# Design review: a minibinder against archaemetzincin

Target, archaemetzincin: MKVILLCIGSVDVEIMRSIQSRLCRIFPETDCVTFEDAMPIPQDTYNARRSQYHSSNILARIHDYAERSGADRVLGVTEVDLYVPQLNFVFGEAQCPGRSAIISLCRLRPEFYRQAANRPLFIERSVKEAVHELGHTLGLGHCRNPQCVMFFSNSIFDTDRKKSTFCERCYPLVVGLLGRL

Starting binder: RRRFYVHGGKDPDAARRLIARLRREAAEGRVELTRRGDDEVFTFLDEDDFLQVLHLAPDGTFYIERYLH

Predicted structure:
Amino acid sequence: MKVILLCIGSVDVEIMRSIQSRLCRIFPETDCVTFEDAMPIPQDTYNARRSQYHSSNILARIHDYAERSGADRVLGVTEVDLYVPQLNFVFGEAQCPGRSAIISLCRLRPEFYRQAANRPLFIERSVKEAVHELGHTLGLGHCRNPQCVMFFSNSIFDTDRKKSTFCERCYPLVVGLLGRL
Amino acid sequence: RRRFYVHGGKDPDAARRLIARLRREAAEGRVELTRRGDDEVFTFLDEDDFLQVLHLAPDGTFYIERYLH
Repeated sequence: MKVILLCIGSVDVEIMRSIQSRLCRIFPETDCVTFEDAMPIPQDTYNARRSQYHSSNILARIHDYAERSGADRVLGVTEVDLYVPQLNFVFGEAQCPGRSAIISLCRLRPEFYRQAANRPLFIERSVKEAVHELGHTLGLGHCRNPQCVMFFSNSIFDTDRKKSTFCERCYPLVVGLLGRL
Repeated sequence: RRRFYVHGGKDPDAARRLIARLRREAAEGRVELTRRGDDEVFTFLDEDDFLQVLHLAPDGTFYIERYLH
């Protein structure tokens, strides 16, 4: 599987390298590269009352890029806060199945929750979210095992509880889905 | 038709208000309410023209599938 990481706006290069490295370890037979140019944050997706960007509308722009890229998957990574109408916030969104997904780092930082900076925790959270959304792009649904990366997160607590890896039930599904590429 | 999963959340009080609204609208016939195993499943259109499918687990956690077109 070939994965492109696409910056949506300015993103910390060290977090991008960490996500890239961890994705190649977690997904078998996977090459992951970060594209050297950022996509500008689409300002027409901004909701001023929420101070948030519409997740699905940004994802549509990522999909357009993915269709031209020649990559199997494109994961957009952004620092800005995301929403959809029914939720207060969005960690990420993905086609299931499809080529494209997005994650937001905004609410993965301990500082967002008025906690001290913690770079190992921030990296681990970001990897979990990236793996989760890429799992959806392959066609995986949610897992009921709260230790599996495919367990759904309604809060950062759910993200901290789960691992960055697929459980024994989900991992064979990932291998099978990768074999169809 | 393209399926999307949204991974995110809502504060507990706002989540309860959303679920209460969906139950009222289901009773009025504007939202479809079904069951899948132990989950309640709410199907509805929203302001962004996506078809929404909200899966509510017994413990109060939920996730949303979304369909474009």

The binder's first strand pairs with target residues N88 to C96, beside a helix bearing E129, H132 and H136. The rest of its sheet meets the target's V84 to L87 loop on one side and H142, R144 and F152 to N154 on the other. The binder has 69 residues, so higher numbers always belong to the target; lower ones are the binder's unless marked otherwise. All structures and outcomes here are computed, and none has been checked by experiment.

## The sheet against the target's Q86 loop

Step 1 makes E47V and I64H. E47 lies in a loop against target P85, and I64, on strand 5, contacts Q86 and L87. The calculation disfavors the pair. V47 still meets P85, but H64 reaches only Q86. Lost hydrophobic contact with L87 may be the cost, though neither mutation is tested alone.

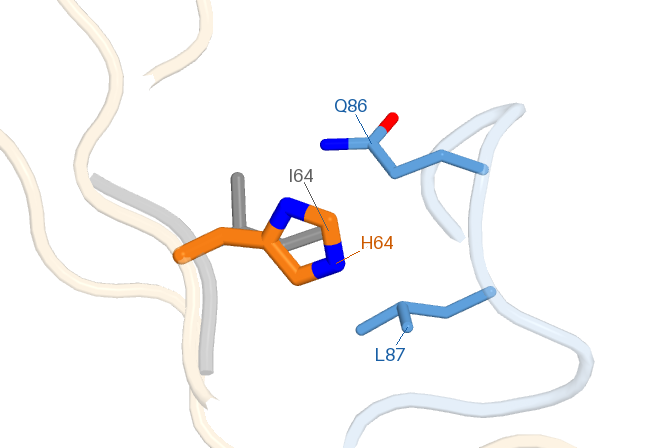
I64H near target Q86 and L87, with the old side chain gray, the new one orange and target residues blue. The close-ups each come from a single predicted structure, whose polar contacts are dashed; a bond that most other predictions lack is treated as absent in the text.

Step 2 combines D46S and F62H. D46, on strand 3, hydrogen-bonds to target Q86; F62, on strand 5, rests on L87 and bonds to N154 through its backbone. The prediction is essentially unchanged, and the start remains the running best. S46 loses the Q86 bond, while H62 trades L87 for added contact with N154. The lost contacts may be minor, or offset.

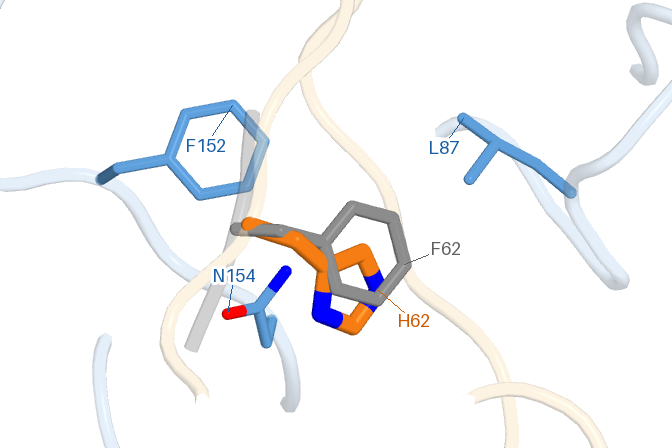
F62H beside target L87, F152 and N154.

Step 3 makes Q52V on strand 4, where the glutamine only grazes target Q86. The modelled interface improves, and V52 is carried forward. Valine settles against Q86, binder R66 gains a hydrogen bond to that same residue, and D48 meets target H54. A compact, strand-favoring side chain probably seats the target loop better.

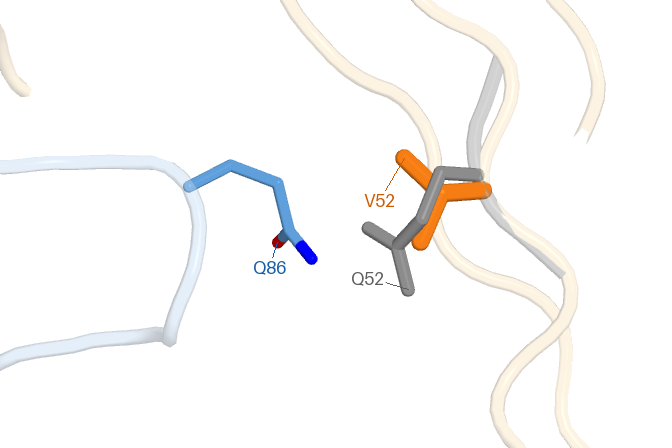
Q52V next to target Q86.

## The first strand and its flanks

Step 4 introduces Y5Q and G8D. Y5 pairs with the backbone of target A94 and lies against C96, H136, G141 and H142; G8 sits lightly between the target's strand and its F152 to N154 loop. The variant comes out far behind in the prediction. It cannot be placed reliably, so its contacts are unknown. Crowding by aspartate or loss of the ring's packing could be responsible.

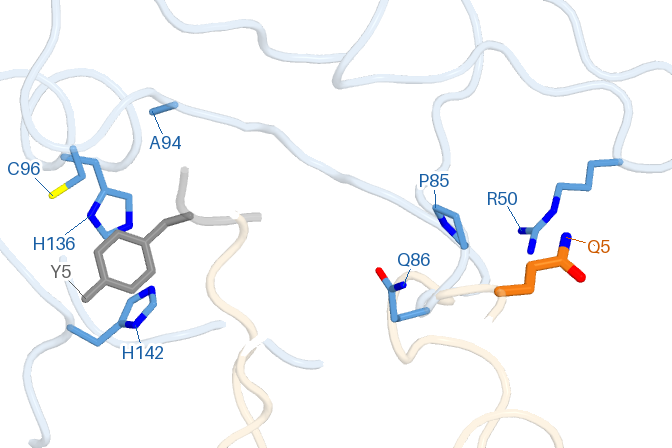
Y5Q laid onto the earlier design's pose, with target residues including A94, C96, H136 and H142.

Step 5 pairs H7L with I64Y. H7 pairs with the backbone of target F91 and G92, hydrogen-bonds to E129 and S153, and contacts H132 and F152; I64 meets Q86 and L87. The modelled interface deteriorates sharply. L7 keeps the strand pairing but loses the bonds to E129 and S153, while Y64 retains both neighbors. Leucine may suit this polar pocket poorly, although the tyrosine's bulk could contribute.

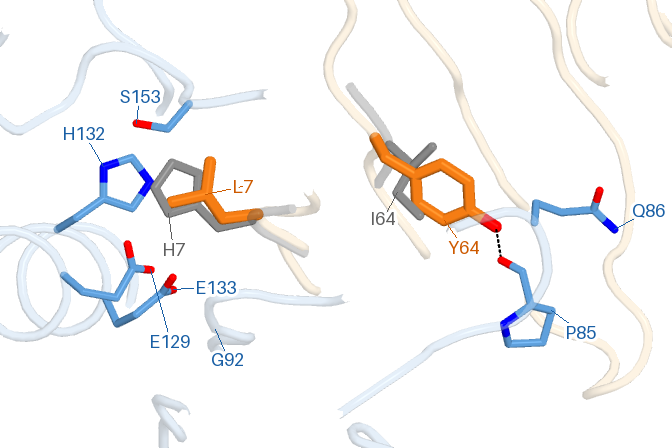
H7L and I64Y with target Q86, E129, H132 and S153.

Step 6 tries H7Y alone, replacing the histidine that bridges target E129 and S153. This is computed to be unfavorable. Tyrosine bonds to S153 and reaches T159 and K162, but the E129 bond goes, as do the contacts of binder F4 with A94 and V6 with L87. The longer side chain seems to disturb the strand's seating.

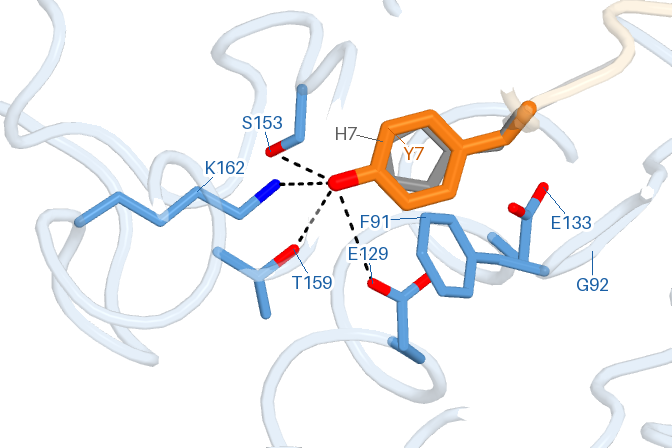
H7Y among target E129, S153, T159 and K162.

Step 7 makes F50L and F62S. F50, on strand 4, touches target S56, and F62 contacts L87 and N154. Together they are expected to hurt. L50 has no lasting contact, and S62 merely brushes F152 and N154. Since step 2 tolerates losing the L87 contact, the loss at target S56 or of the N154 bond is a likelier cause.

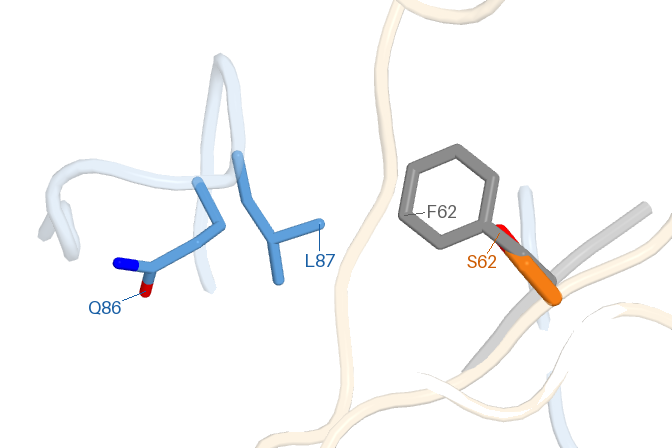
F62S near target Q86 and L87.

Step 8 brings in R3Y and I64M. R3 pairs backbone to backbone with target C96, lies against it and makes a further bond to its backbone; I64 sits on Q86 and L87. The calculation strongly disfavors this variant. M64 keeps both neighbors, but Y3 lacks the further C96 bond, and binder D46 loses its bond to Q86. Either loss might matter.

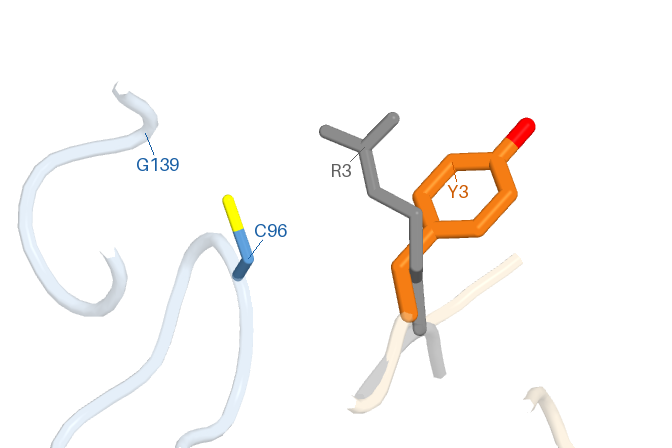
R3Y beside target C96 and G139.

Step 9 applies H7F and G9M. H7 bonds to target E129 and S153, and G9 pairs with the backbone of N88 and F89. The result is computed to be highly unfavorable. F7 cannot make the side-chain bonds, M9 loses the pairing, and binder K10 and D11 let go of N88. This end of the strand appears to lift, though the blame cannot be divided.

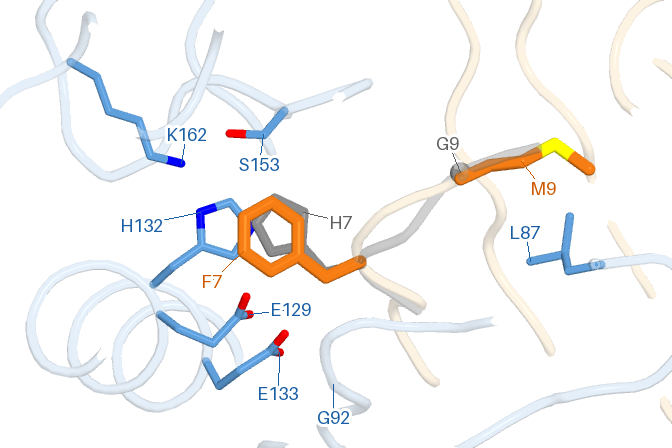
H7F and G9M with target L87, E129, H132 and S153.

Step 10 makes R3V and D46V, at residues that hydrogen-bond to target C96 and Q86 respectively. The design falls far behind the running best in the prediction. V3 keeps only the backbone pairing, and V46 scarcely reaches Q86. Because step 2 tolerates losing the D46 bond, suspicion falls mainly on removing the arginine.

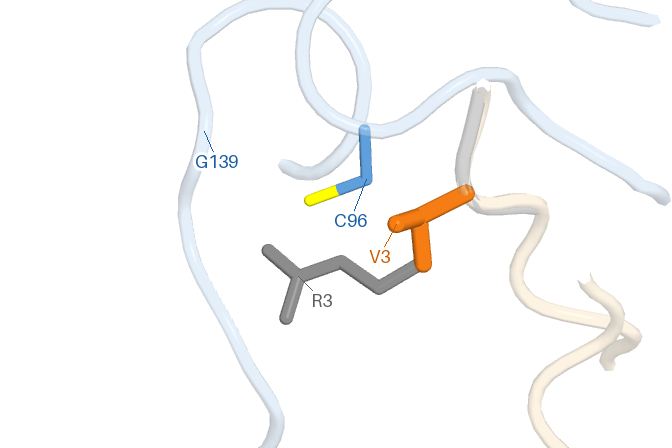
R3V beside target C96 and G139.

## The groove and the target's F152 rim

Step 11 combines H7N and A57L. H7 occupies the pocket at target E129 and S153, while A57, on strand 4, has no consistent contact. The calculation favors the pair, and both join the running best. N7 keeps bonds to E129 and the S153 backbone, G8 gains a backbone bond to S153, and L57 reaches R144 and F152. A closer strand fit, new hydrophobic cover, or both could explain the gain.

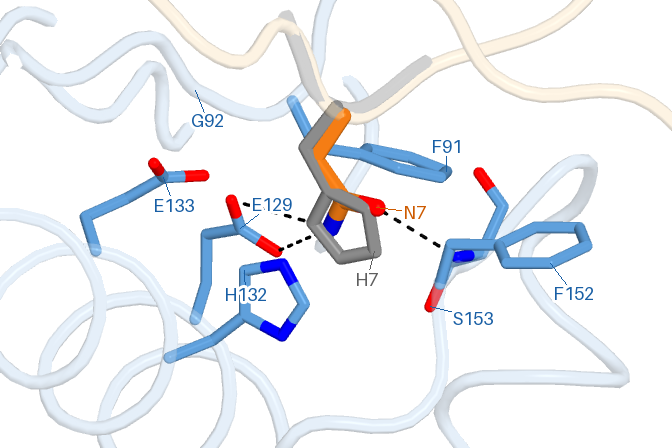
H7N among target E129, H132, F152 and S153.

Step 12 makes G9L, where glycine pairs with target N88 and F89. The mutation is expected to hurt badly. The pairing survives and leucine adds contacts with F89, N154 and S155, but binder F4 loses A94 and V6 loses V90. A bulky side chain here probably shifts the strand out of its best position.

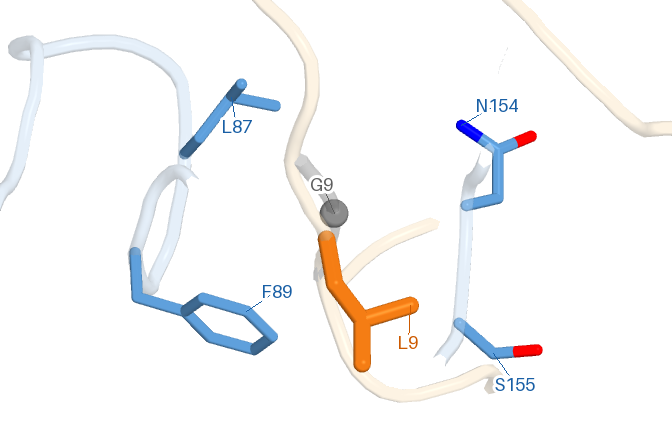
G9L with target L87, F89, N154 and S155.

Step 13 tries N7H and L57Y. N7 bonds to target E129 and S153, and L57 covers R144 and F152. The modelled interface deteriorates. Y57 touches the same residues and histidine regains its earlier contacts, but the bond from G8 to S153 disappears. That fits the smaller asparagine letting the backbones approach, although tyrosine may carry its own cost.

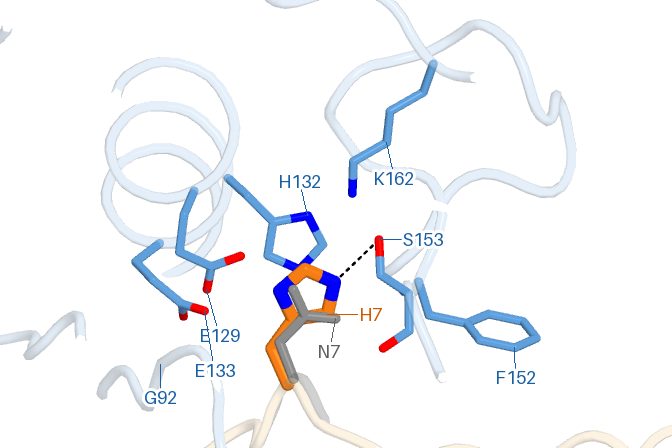
N7H among target E129, H132, F152 and S153.

Step 14 introduces R3W and F62W. R3 holds target C96, while F62 meets L87 and N154. The pair is heavily disfavored by the calculation. W62 preserves the phenylalanine's contacts, whereas W3 retains only backbone pairing. This again suggests that the arginine's additional bond matters, without isolating it.

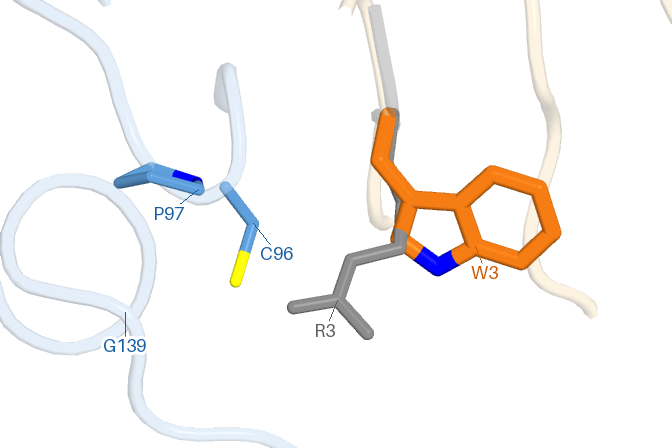
R3W near target C96, P97 and G139.

Step 15 makes N7Y and Y63S. N7 bonds to target E129 and S153; Y63, on strand 5, lies against H142 and F152. The prediction puts the variant far behind. Y7 bonds to E129, S153, T159 and K162, yet binder F4, V6 and G8 each lose an interaction, so extra bonds apparently cannot compensate for bulk. S63 keeps both neighbors but presumably covers them less well.

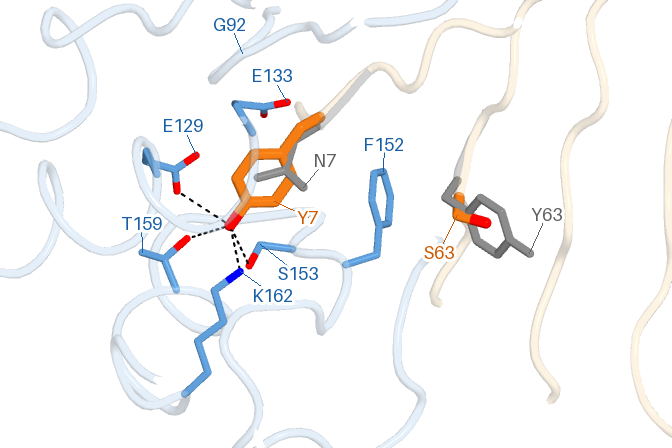
N7Y and Y63S with target E129, F152, S153, T159 and K162.

## The edges of the site

Step 16 makes L68R near the end of strand 5, where leucine has no stable contact with the target. The modelled interface holds level, and the mutation is not kept. Arginine only skims target N57, so the position is probably too peripheral to matter much.

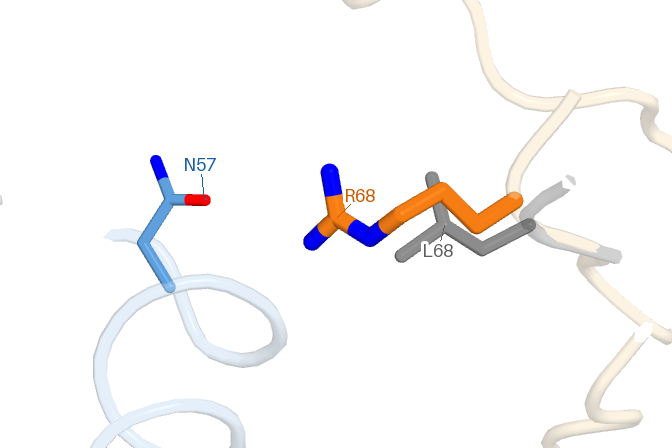
L68R near target N57.

Step 17 pairs L18F with T61S. L18, on the first helix, just reaches target Q86, and T61, on strand 5, rests on F152. The variant comes out ahead in the prediction and becomes the running best. F18 now lies against Q86, while S61 keeps the F152 contact. Fuller cover of Q86 is a plausible reason, though the serine may share the credit.

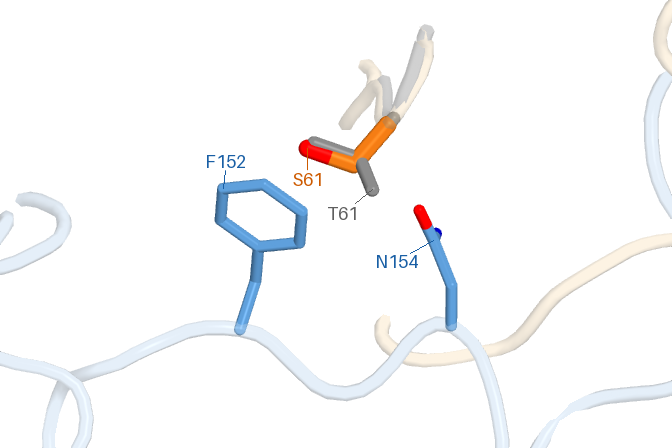
T61S beside target F152 and N154.

Step 18 makes Y5M, replacing the ring that contacts target C96, H136, G141 and H142. The calculation finds little difference, so Y5 stays. Methionine keeps the A94 pairing and all those neighbors except G141, suggesting that a long nonpolar side chain can stand in for the ring.

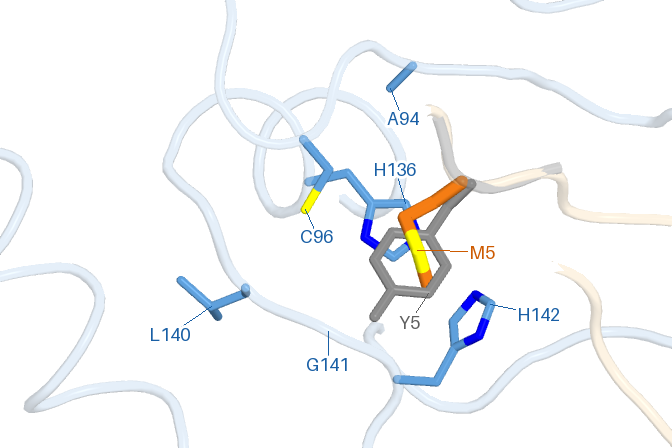
Y5M among target A94, C96, H136, G141 and H142.

## The whole interface

The best design overall carries H7N, L18F, Q52V, A57L and T61S. It is far ahead of the start in the prediction, and its interface is modelled with confidence.

Final binder: RRRFYVNGGKDPDAARRFIARLRREAAEGRVELTRRGDDEVFTFLDEDDFLVVLHLLPDGSFYIERYLH

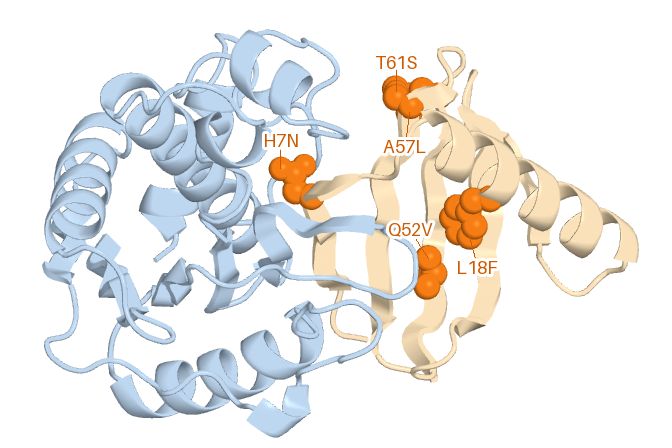
The final complex, with the target pale blue, the binder pale orange and side chains that differ from the start as orange spheres.

The predictions favor a binder whose first strand lies closely along target N88 to C96. Position 7 does best with a compact polar side chain that bonds to E129 and S153: asparagine in the best design, histidine before it. They favor glycine at 9 and probably at 8, tyrosine or methionine at 5, and arginine at 3, although the evidence for 3 and 8 comes only from paired mutations.

On the flanks, they favor hydrophobic cover: valine at 52 and possibly phenylalanine at 18 against target Q86, and possibly leucine at 57 over R144 and F152. F50, Y63 and I64 are reasonable to keep, since every pair that alters one is disfavored. The choices they argue against are leucine or a large aromatic at 7, bulk at 9, and hydrophobic replacements for R3. Added side-chain contacts are not expected to help when they unsettle the paired strand.